Target, a BlaI/MecI/CopY family transcriptional regulator from Peptostreptococcaceae: MNFNIKRLPDGEFSIMKIIWGLNPPITTHDISQSSNFDVNLKPQTVLTILARLTEKGFLTSERKGKERLYTPIISEKEYLDIETGDFLHRYSGNSMGSLIKTLCNESKLTKQDLDDLKIWFSKKE

Starting design, a 65-residue minibinder: PPTREERRKPRVTRIFLAFARDHQRDKARVRRRGDPDAAGKATRNQRLVDVFRNMAEGLEEELAQ

Predicted starting complex, target first:
């Protein structure tokens, strides 16, 4: 509630997810070697994403010779708390029924599972 | 003060973990299909995995203290 940081677009998130799994300082080569890297991303696209993440305060960068080294400023846990809060706010603020309907469409829940979720949300303090 | 009835939070924790497992399975299935948007779909599933796991962890931390 007190954060101005927004959910990242999917492309930026996928790159940050890779970065959080690496040991800083990080190069673009390190990113491209990750098993989770989308091999269809062009190098210029990766550089653009890194610039955006730096501008948004997720990374710092510094030059070392002819390459840039990146270091995360925002930890994975810090970002995940923001995204989780945003997720809950979207659903608890609009309607509990909407959240439950979304979960039913994406997962096979038992009736007991749905009842447990309803009780938990109704008892939130 | 906590009671045996308030241990329902562990059941809600298990539900969140089950959702995370479901989305992890969906992520793997999407990658195997060769879908042109497979990377995007895998990313969206990973985000849901992370969120549900985080909710489960946060609830467990509340119960521990």
């Amino acid at each position: 509630m007190n954060f101005n940081i927004k959910r990242l677009p999917d492309g930026e998130f996928s790159i940050m997810k890779i970065i959080w799994g690496l040991n800083p300082p990080i190069t673009t080569h390190d990113i491209s070697q990750s098993s989770n890297f989308d091999v269809n991303l062009k190098p210029q696209t990766v550089l653009t994403i890194l610039a955006r993440l730096t501008e948004k305060g997720f990374l710092t960068s510094e030059r070392k010779g002819k390459e840039r080294l990146y270091t995360p400023i925002i930890s994975e846990k810090e970002y995940l708390d923001i995204e989780t809060g945003d997720f809950l706010h979207r659903y608890s603020g609009n309607s509990m029924g909407s959240l439950i309907k979304t979960l039913c469409n994406e997962s096979k829940l038992t009736k007991q599972d749905l009842d447990d979720l309803k009780i938990w949300f109704s008892k939130k303090e | 003060p906590p009671t045996r009835e308030e241990r329902r939070k562990p059941r809600v924790t298990r539900i969140f973990l089950a959702f995370a497992r479901d989305h992890q399975r969906d992520k793997a299935r999407v990658r195997r299909r060769g879908d042109p948007d497979a990377a995007g779909k895998a990313t969206r599933n990973q985000r849901l995995v992370d969120v549900f796991r985080n909710m489960a962890e946060g609830l467990e931390e509340e119960l521990a203290q």

The site combined a charged patch, including target Asp10, Lys17 and Glu83, with a hydrophobic surface around Leu80, Phe87 and Leu88. The binder's second helix lay across both, while its first helix reached target Leu103 and Leu117. All structures and binding effects here were computed rather than measured, and may be mistaken.

## Trial 1: position 15

Changing binder Ile15 to Leu left predicted binding about the same. This first-helix side chain traded a glancing contact with target Asp113 for packing against Leu103, a more natural hydrophobic partner, without evident benefit. The starting design remained the running best.

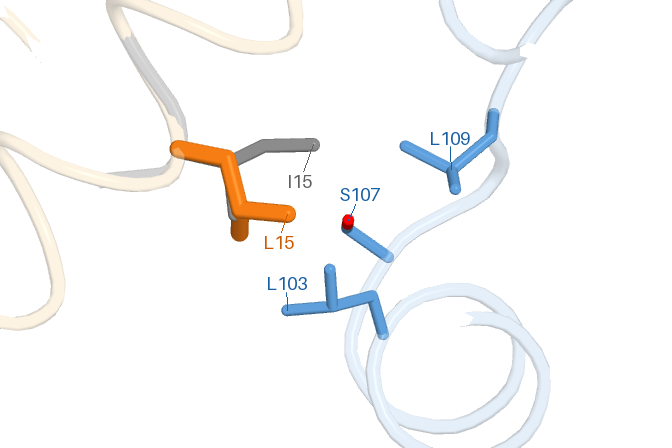
Ile15 to Leu, with the old side chain gray, the new one orange, and target Leu103, Ser107 and Leu109 blue. Each close-up shows one of several predicted models, with close polar atoms joined by dashes; the text follows the consensus of the predictions, so the two can differ.

## Trial 2: position 26

Binder Asp26 to Glu gave a better predicted binder and became the running best. Neither residue made lasting contact with the target, so contacts did not explain the gain. Glutamate's greater helix propensity may have steadied the first helix.

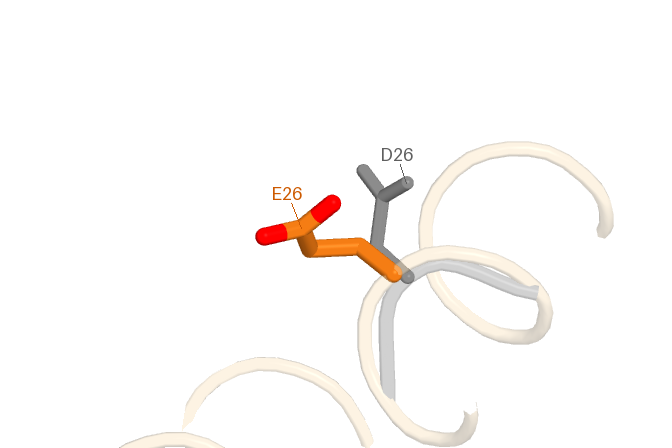
Asp26 to Glu, with no target residue near enough to draw.

## Trial 3: positions 31 and 47

Together, binder Arg31 to Leu and Arg47 to Lys were predicted to diminish binding greatly and were dropped. In the second helix, Lys47 kept the salt bridges to target Asp10 and Glu83 but lost the hydrogen bonds to Tyr79 and the Leu8 backbone. Its amine probably could not serve as many partners as arginine's broad guanidinium group. Position 31 also lost a faint contact with target Asn36, and the effects were not separated.

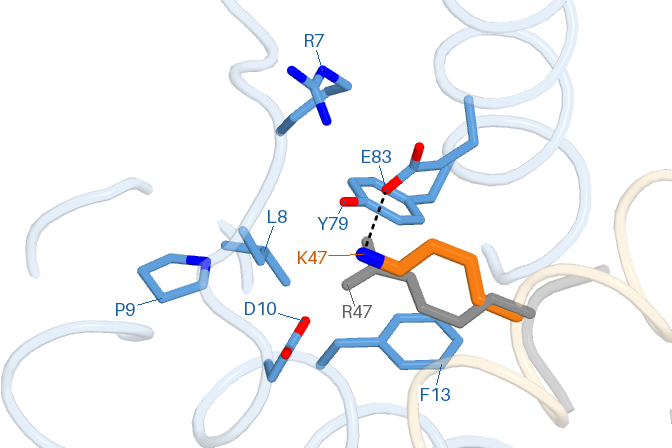
Arg47 to Lys among target Leu8, Asp10, Tyr79 and Glu83.

## Trial 4: position 55

With binder Met55 changed to Leu, predicted binding was essentially unchanged, and the running best stood. Leucine still rested against target Thr84 and Leu88, though no longer against Phe87, suggesting some latitude in hydrophobic shape at this second-helix position.

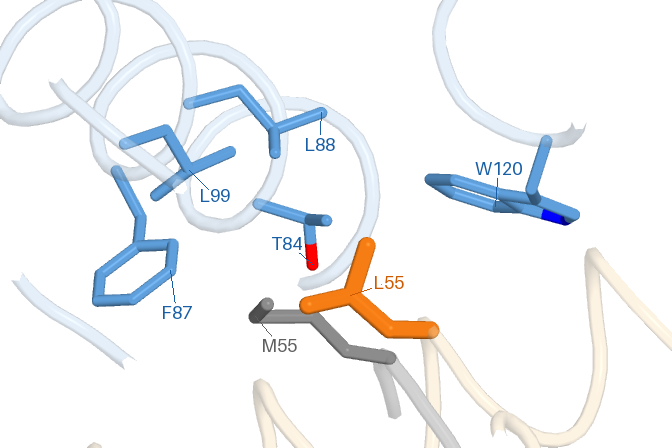
Met55 to Leu beside target Thr84, Phe87 and Leu88.

## Trial 5: positions 8 and 51

The binder carrying Arg8 to Lys and Val51 to Ala was predicted to bind far more weakly and was set aside. Val51 had fitted against target Glu83, Thr84 and Phe87, whereas alanine reached only Phe87, plausibly leaving a gap mid-interface. Lys8 also gave up arginine's contact with target Gln112, so either substitution could have contributed.

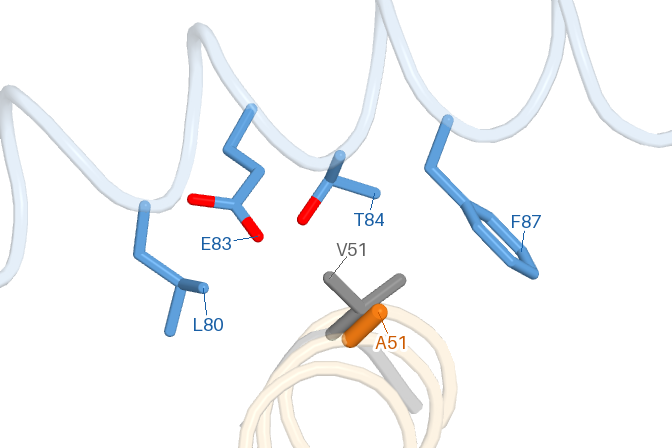
Val51 to Ala facing target Leu80, Glu83, Thr84 and Phe87.

## Trial 6: positions 11 and 23

Binder Arg11 to Ser and His23 to Phe, both in the first helix, made little difference to predicted binding and were not kept. Arg11 had only grazed target Thr110 and Asp113, while serine hydrogen-bonded to Asp113 and Asp116. Nearby packing was reshuffled, perhaps offsetting those bonds. Position 23 stayed clear of the target.

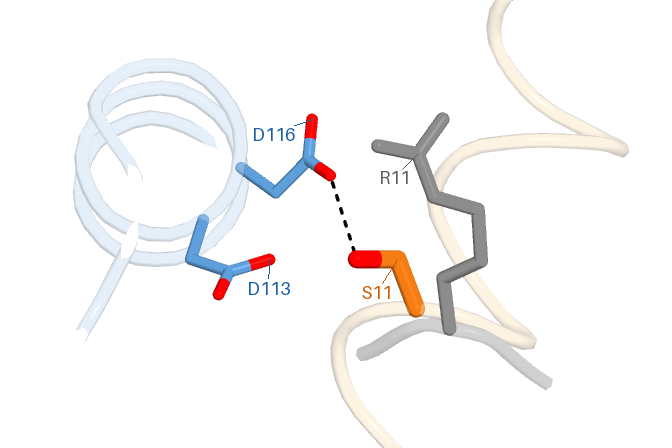
Arg11 to Ser near target Asp113 and Asp116.

## Trial 7: positions 31, 46 and 50

Combining binder Arg31 to Glu, Gln46 to Arg and Asp50 to Met produced a much poorer predicted binder, which was discarded. Met50 lay against target Phe13, Lys17, Glu76 and Leu80 but could not replace aspartate's salt bridge to Lys17. Arg46 only skimmed that lysine, where glutamine had packed against it, and Glu31 lost a light touch on target Asn36. Removing a negative charge and adding a positive one beside target Lys17 may have been costly.

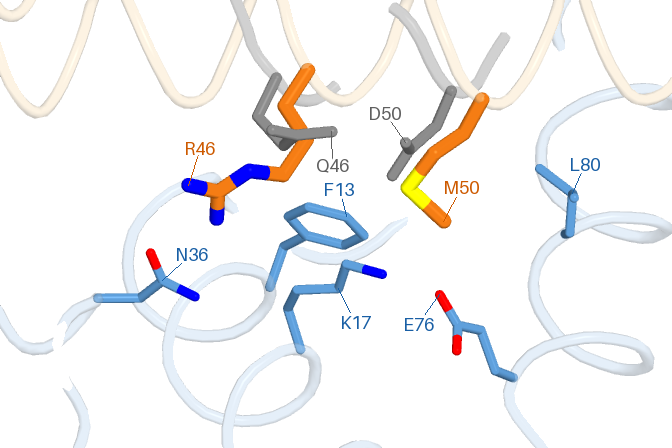
Asp50 to Met and Gln46 to Arg with target Phe13, Lys17, Asn36, Glu76 and Leu80.

## Trial 8: positions 43, 44 and 54

With Thr43 to Ile, Arg44 to Pro and Asn54 to His, the design was expected to be a far weaker binder and was rejected. It could not be placed reliably on the target, leaving its contacts unknown. Previously, binder Thr43 had touched target Asp10 and Phe13, Arg44 had paired with target Asp10, and Asn54 had hydrogen-bonded to target Lys77, Asp81, Thr84 and the Leu80 backbone. All were put at risk, and proline may also have distorted the second helix.

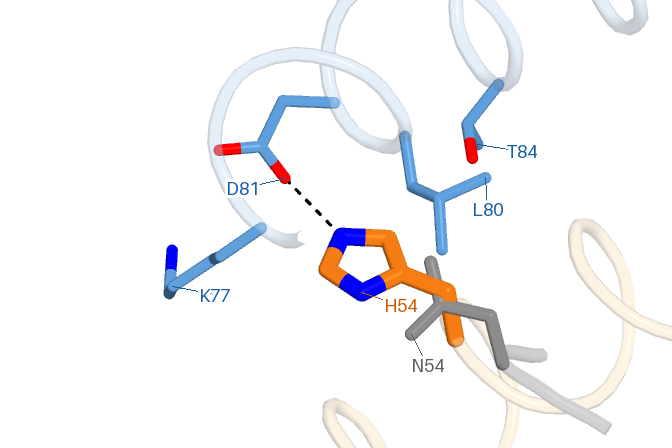
Asn54 to His among target Lys77, Leu80, Asp81 and Thr84.

## Trial 9: positions 47 and 48

Binder Arg47 to Leu with Leu48 to Ala was predicted to diminish binding sharply, so the running best stayed. Leu47 touched target Phe13 and Glu83 but made none of arginine's salt bridges or hydrogen bonds. Ala48 fell short of target Phe87, which leucine had reached. Both polar and hydrophobic losses may have mattered.

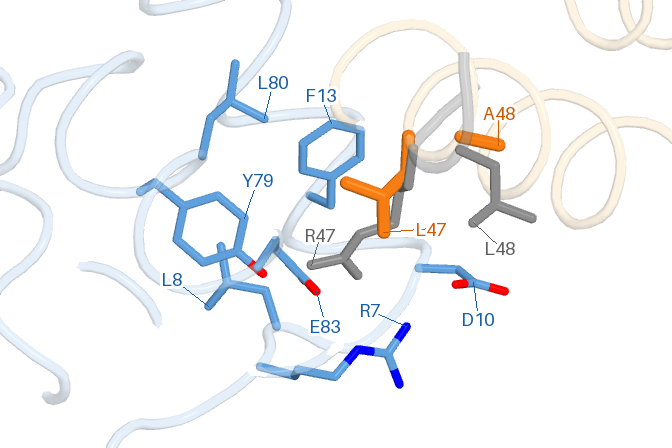
Arg47 to Leu and Leu48 to Ala with target Asp10, Phe13, Tyr79 and Glu83.

## Trial 10: positions 13 and 18

Binder Thr13 to Ile and Ala18 to Lys were together predicted to boost binding, and both entered the running best. Neither first-helix position consistently touched the target before or after. Elsewhere, binder Arg11 gained packing with target Asp113, while binder Phe16 and Glu62 lost contact with target Leu103 and Trp120, respectively. These mixed shifts offered no clear explanation.

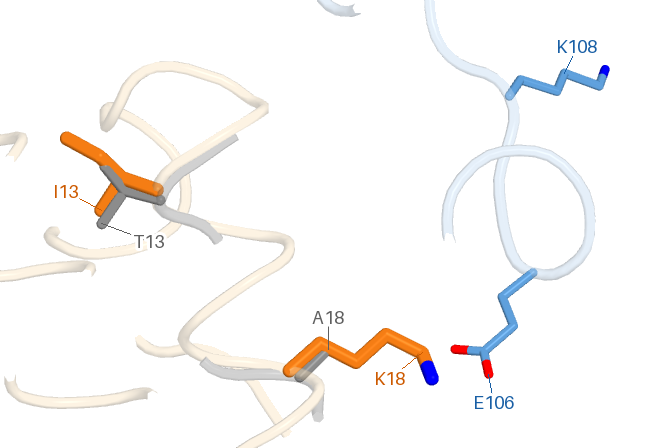
Ala18 to Lys and Thr13 to Ile with target Glu106 and Lys108.

## Trial 11: position 47

Changing only binder Arg47 to Tyr gave a far poorer predicted binder, which was not retained. No dependable bound arrangement emerged. This trial isolated position 47: a rigid, neutral ring presumably could not reproduce arginine's bridging of target Asp10 and Glu83.

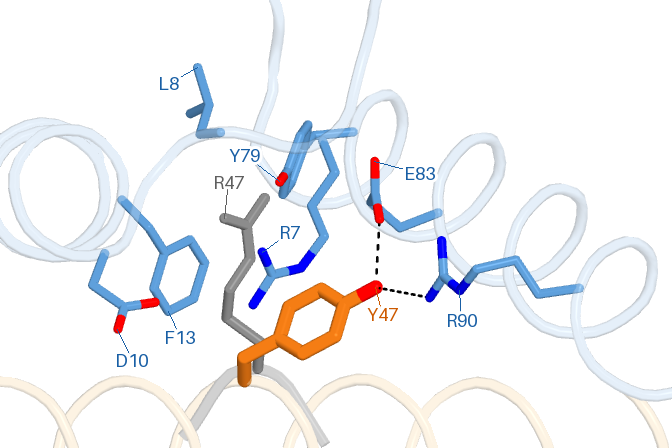
Arg47 to Tyr near target Asp10, Phe13, Tyr79 and Glu83.

## Trial 12: positions 11, 47 and 48

The binder with Arg11 to His, Arg47 to Glu and Leu48 to Val was predicted to bind much more weakly and was dropped. Its placement was uncertain. Glu47 would likely be repelled by target Asp10 and Glu83, arginine's former partners. The other substitutions removed an arginine paired with target Asp113 and shortened a side chain that brushed target Phe87.

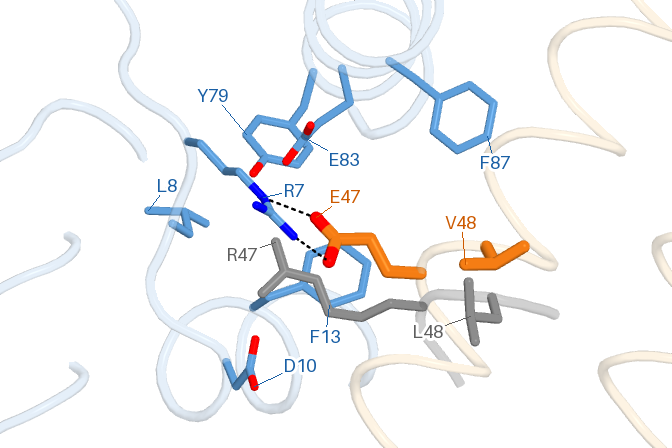
Arg47 to Glu and Leu48 to Val with target Asp10, Glu83 and Phe87.

## Trial 13: positions 11 and 44

After Arg11 to Val and Arg44 to Pro, the design was expected to be a much weaker binder and was set aside. Its position on the target was unresolved. The arginines had formed salt bridges to target Asp113 and Asp10, respectively, which neither replacement could make. As in trial 8, proline may have disrupted the helix, but it was never tried alone.

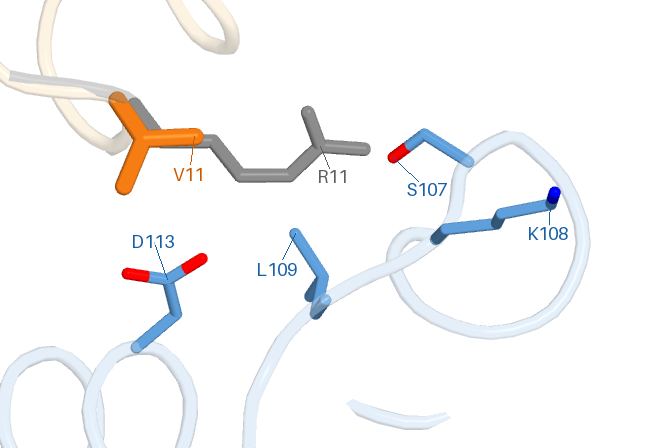
Arg11 to Val, overlaid on the earlier pose, with target Ser107, Lys108, Leu109 and Asp113.

## Trial 14: positions 4, 10 and 62

The binder carrying Arg4 to Pro, Pro10 to Arg and Glu62 to Arg was predicted to bind more tightly and became the running best. Late in the second helix, position 62 exchanged a salt bridge with target Lys124 for packing against Glu125 and a hydrogen bond to its backbone. Positions 4 and 10 stayed off the target, though proline is generally better tolerated near a helix's start. Binder Asp22 gained a hydrogen bond to target Ser107, while binder Arg11 left target Asp113 and touched Gln112. No single substitution could be credited.

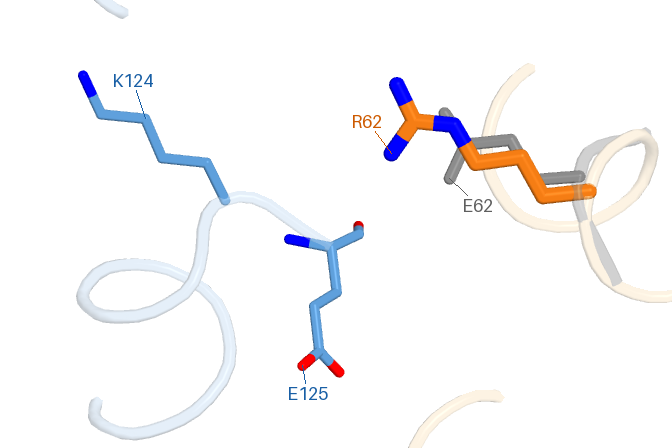
Glu62 to Arg beside target Lys124 and Glu125.

## Trial 15: positions 44, 48 and 50

Binder Arg44 to Lys, Leu48 to Phe and Asp50 to Thr were jointly predicted to diminish binding and were not kept. Lys44 preserved the salt bridge to target Asp10 but not the packing, and Phe48 still met target Phe87. Thr50 stayed against target Leu80 but lacked the salt bridge to Lys17, a plausible contributor.

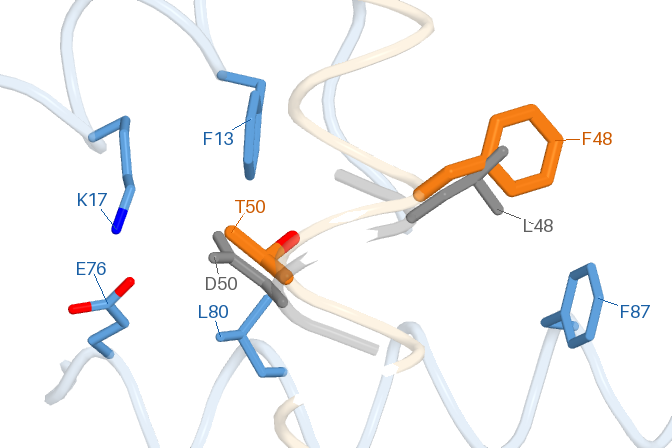
Asp50 to Thr and Leu48 to Phe with target Lys17, Leu80 and Phe87.

## Trial 16: positions 47 and 50

Pairing binder Arg47 to Val with Asp50 to Ser yielded a far poorer predicted binder, leaving the running best unchanged. Val47 retained only contact with target Phe13, and Ser50 only with target Leu80. Losing the polar network around target Asp10, Lys17 and Glu83 probably loosened the second helix's hold.

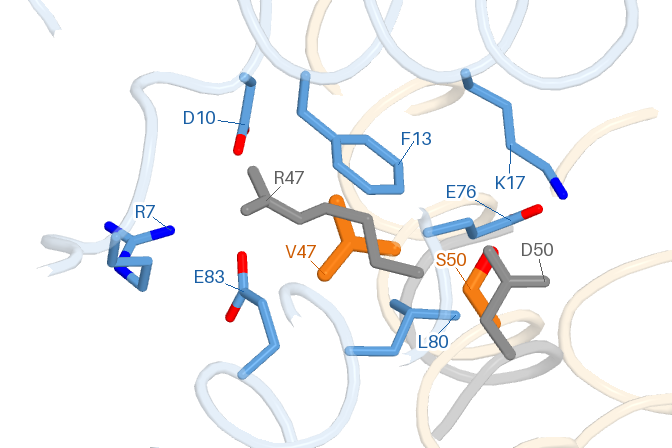
Arg47 to Val and Asp50 to Ser with target Asp10, Phe13, Lys17, Leu80 and Glu83.

## The final design and what the predictions favored

The overall best design came from trial 14: PPTPEERRKRRVIRIFLKFARDHQREKARVRRRGDPDAAGKATRNQRLVDVFRNMAEGLEERLAQ

It carried Arg4 to Pro, Pro10 to Arg, Thr13 to Ile, Ala18 to Lys, Asp26 to Glu and Glu62 to Arg. It was a far better predicted binder than the start, with a confidently modelled interface, although Arg62 was the only substituted residue in steady contact with the target.

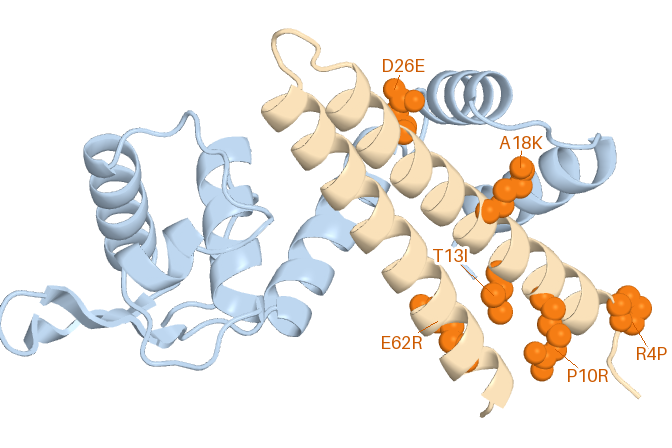
The final complex, with the target pale blue, the binder pale orange and side chains that differ from the start as orange spheres.

The predictions favored preserving the second helix's binding face, most clearly Arg47, whose charge and hydrogen-bond donors suited target Asp10, Glu83, Tyr79 and the Leu8 backbone. Combined substitutions gave less direct support for a positive binder residue at 44 beside target Asp10, aspartate at 50 beside target Lys17, valine's bulk at 51 and hydrogen-bonding asparagine at 54. Hydrophobic binder Leu48, Phe52 and Met55 covered target Phe87, while binder Ile15, Phe16 and Phe19 gathered around target Leu117. Leucine was tolerated at 15 and 55; the phenylalanines were never varied.

The predictions disfavored designs that replaced binder Arg47, even with lysine, removed the charge at 50, shrank 48 or 51, or put proline at 44. Predicted gains came from substitutions at the edge of the interface or outside it, with this charged and hydrophobic core left intact.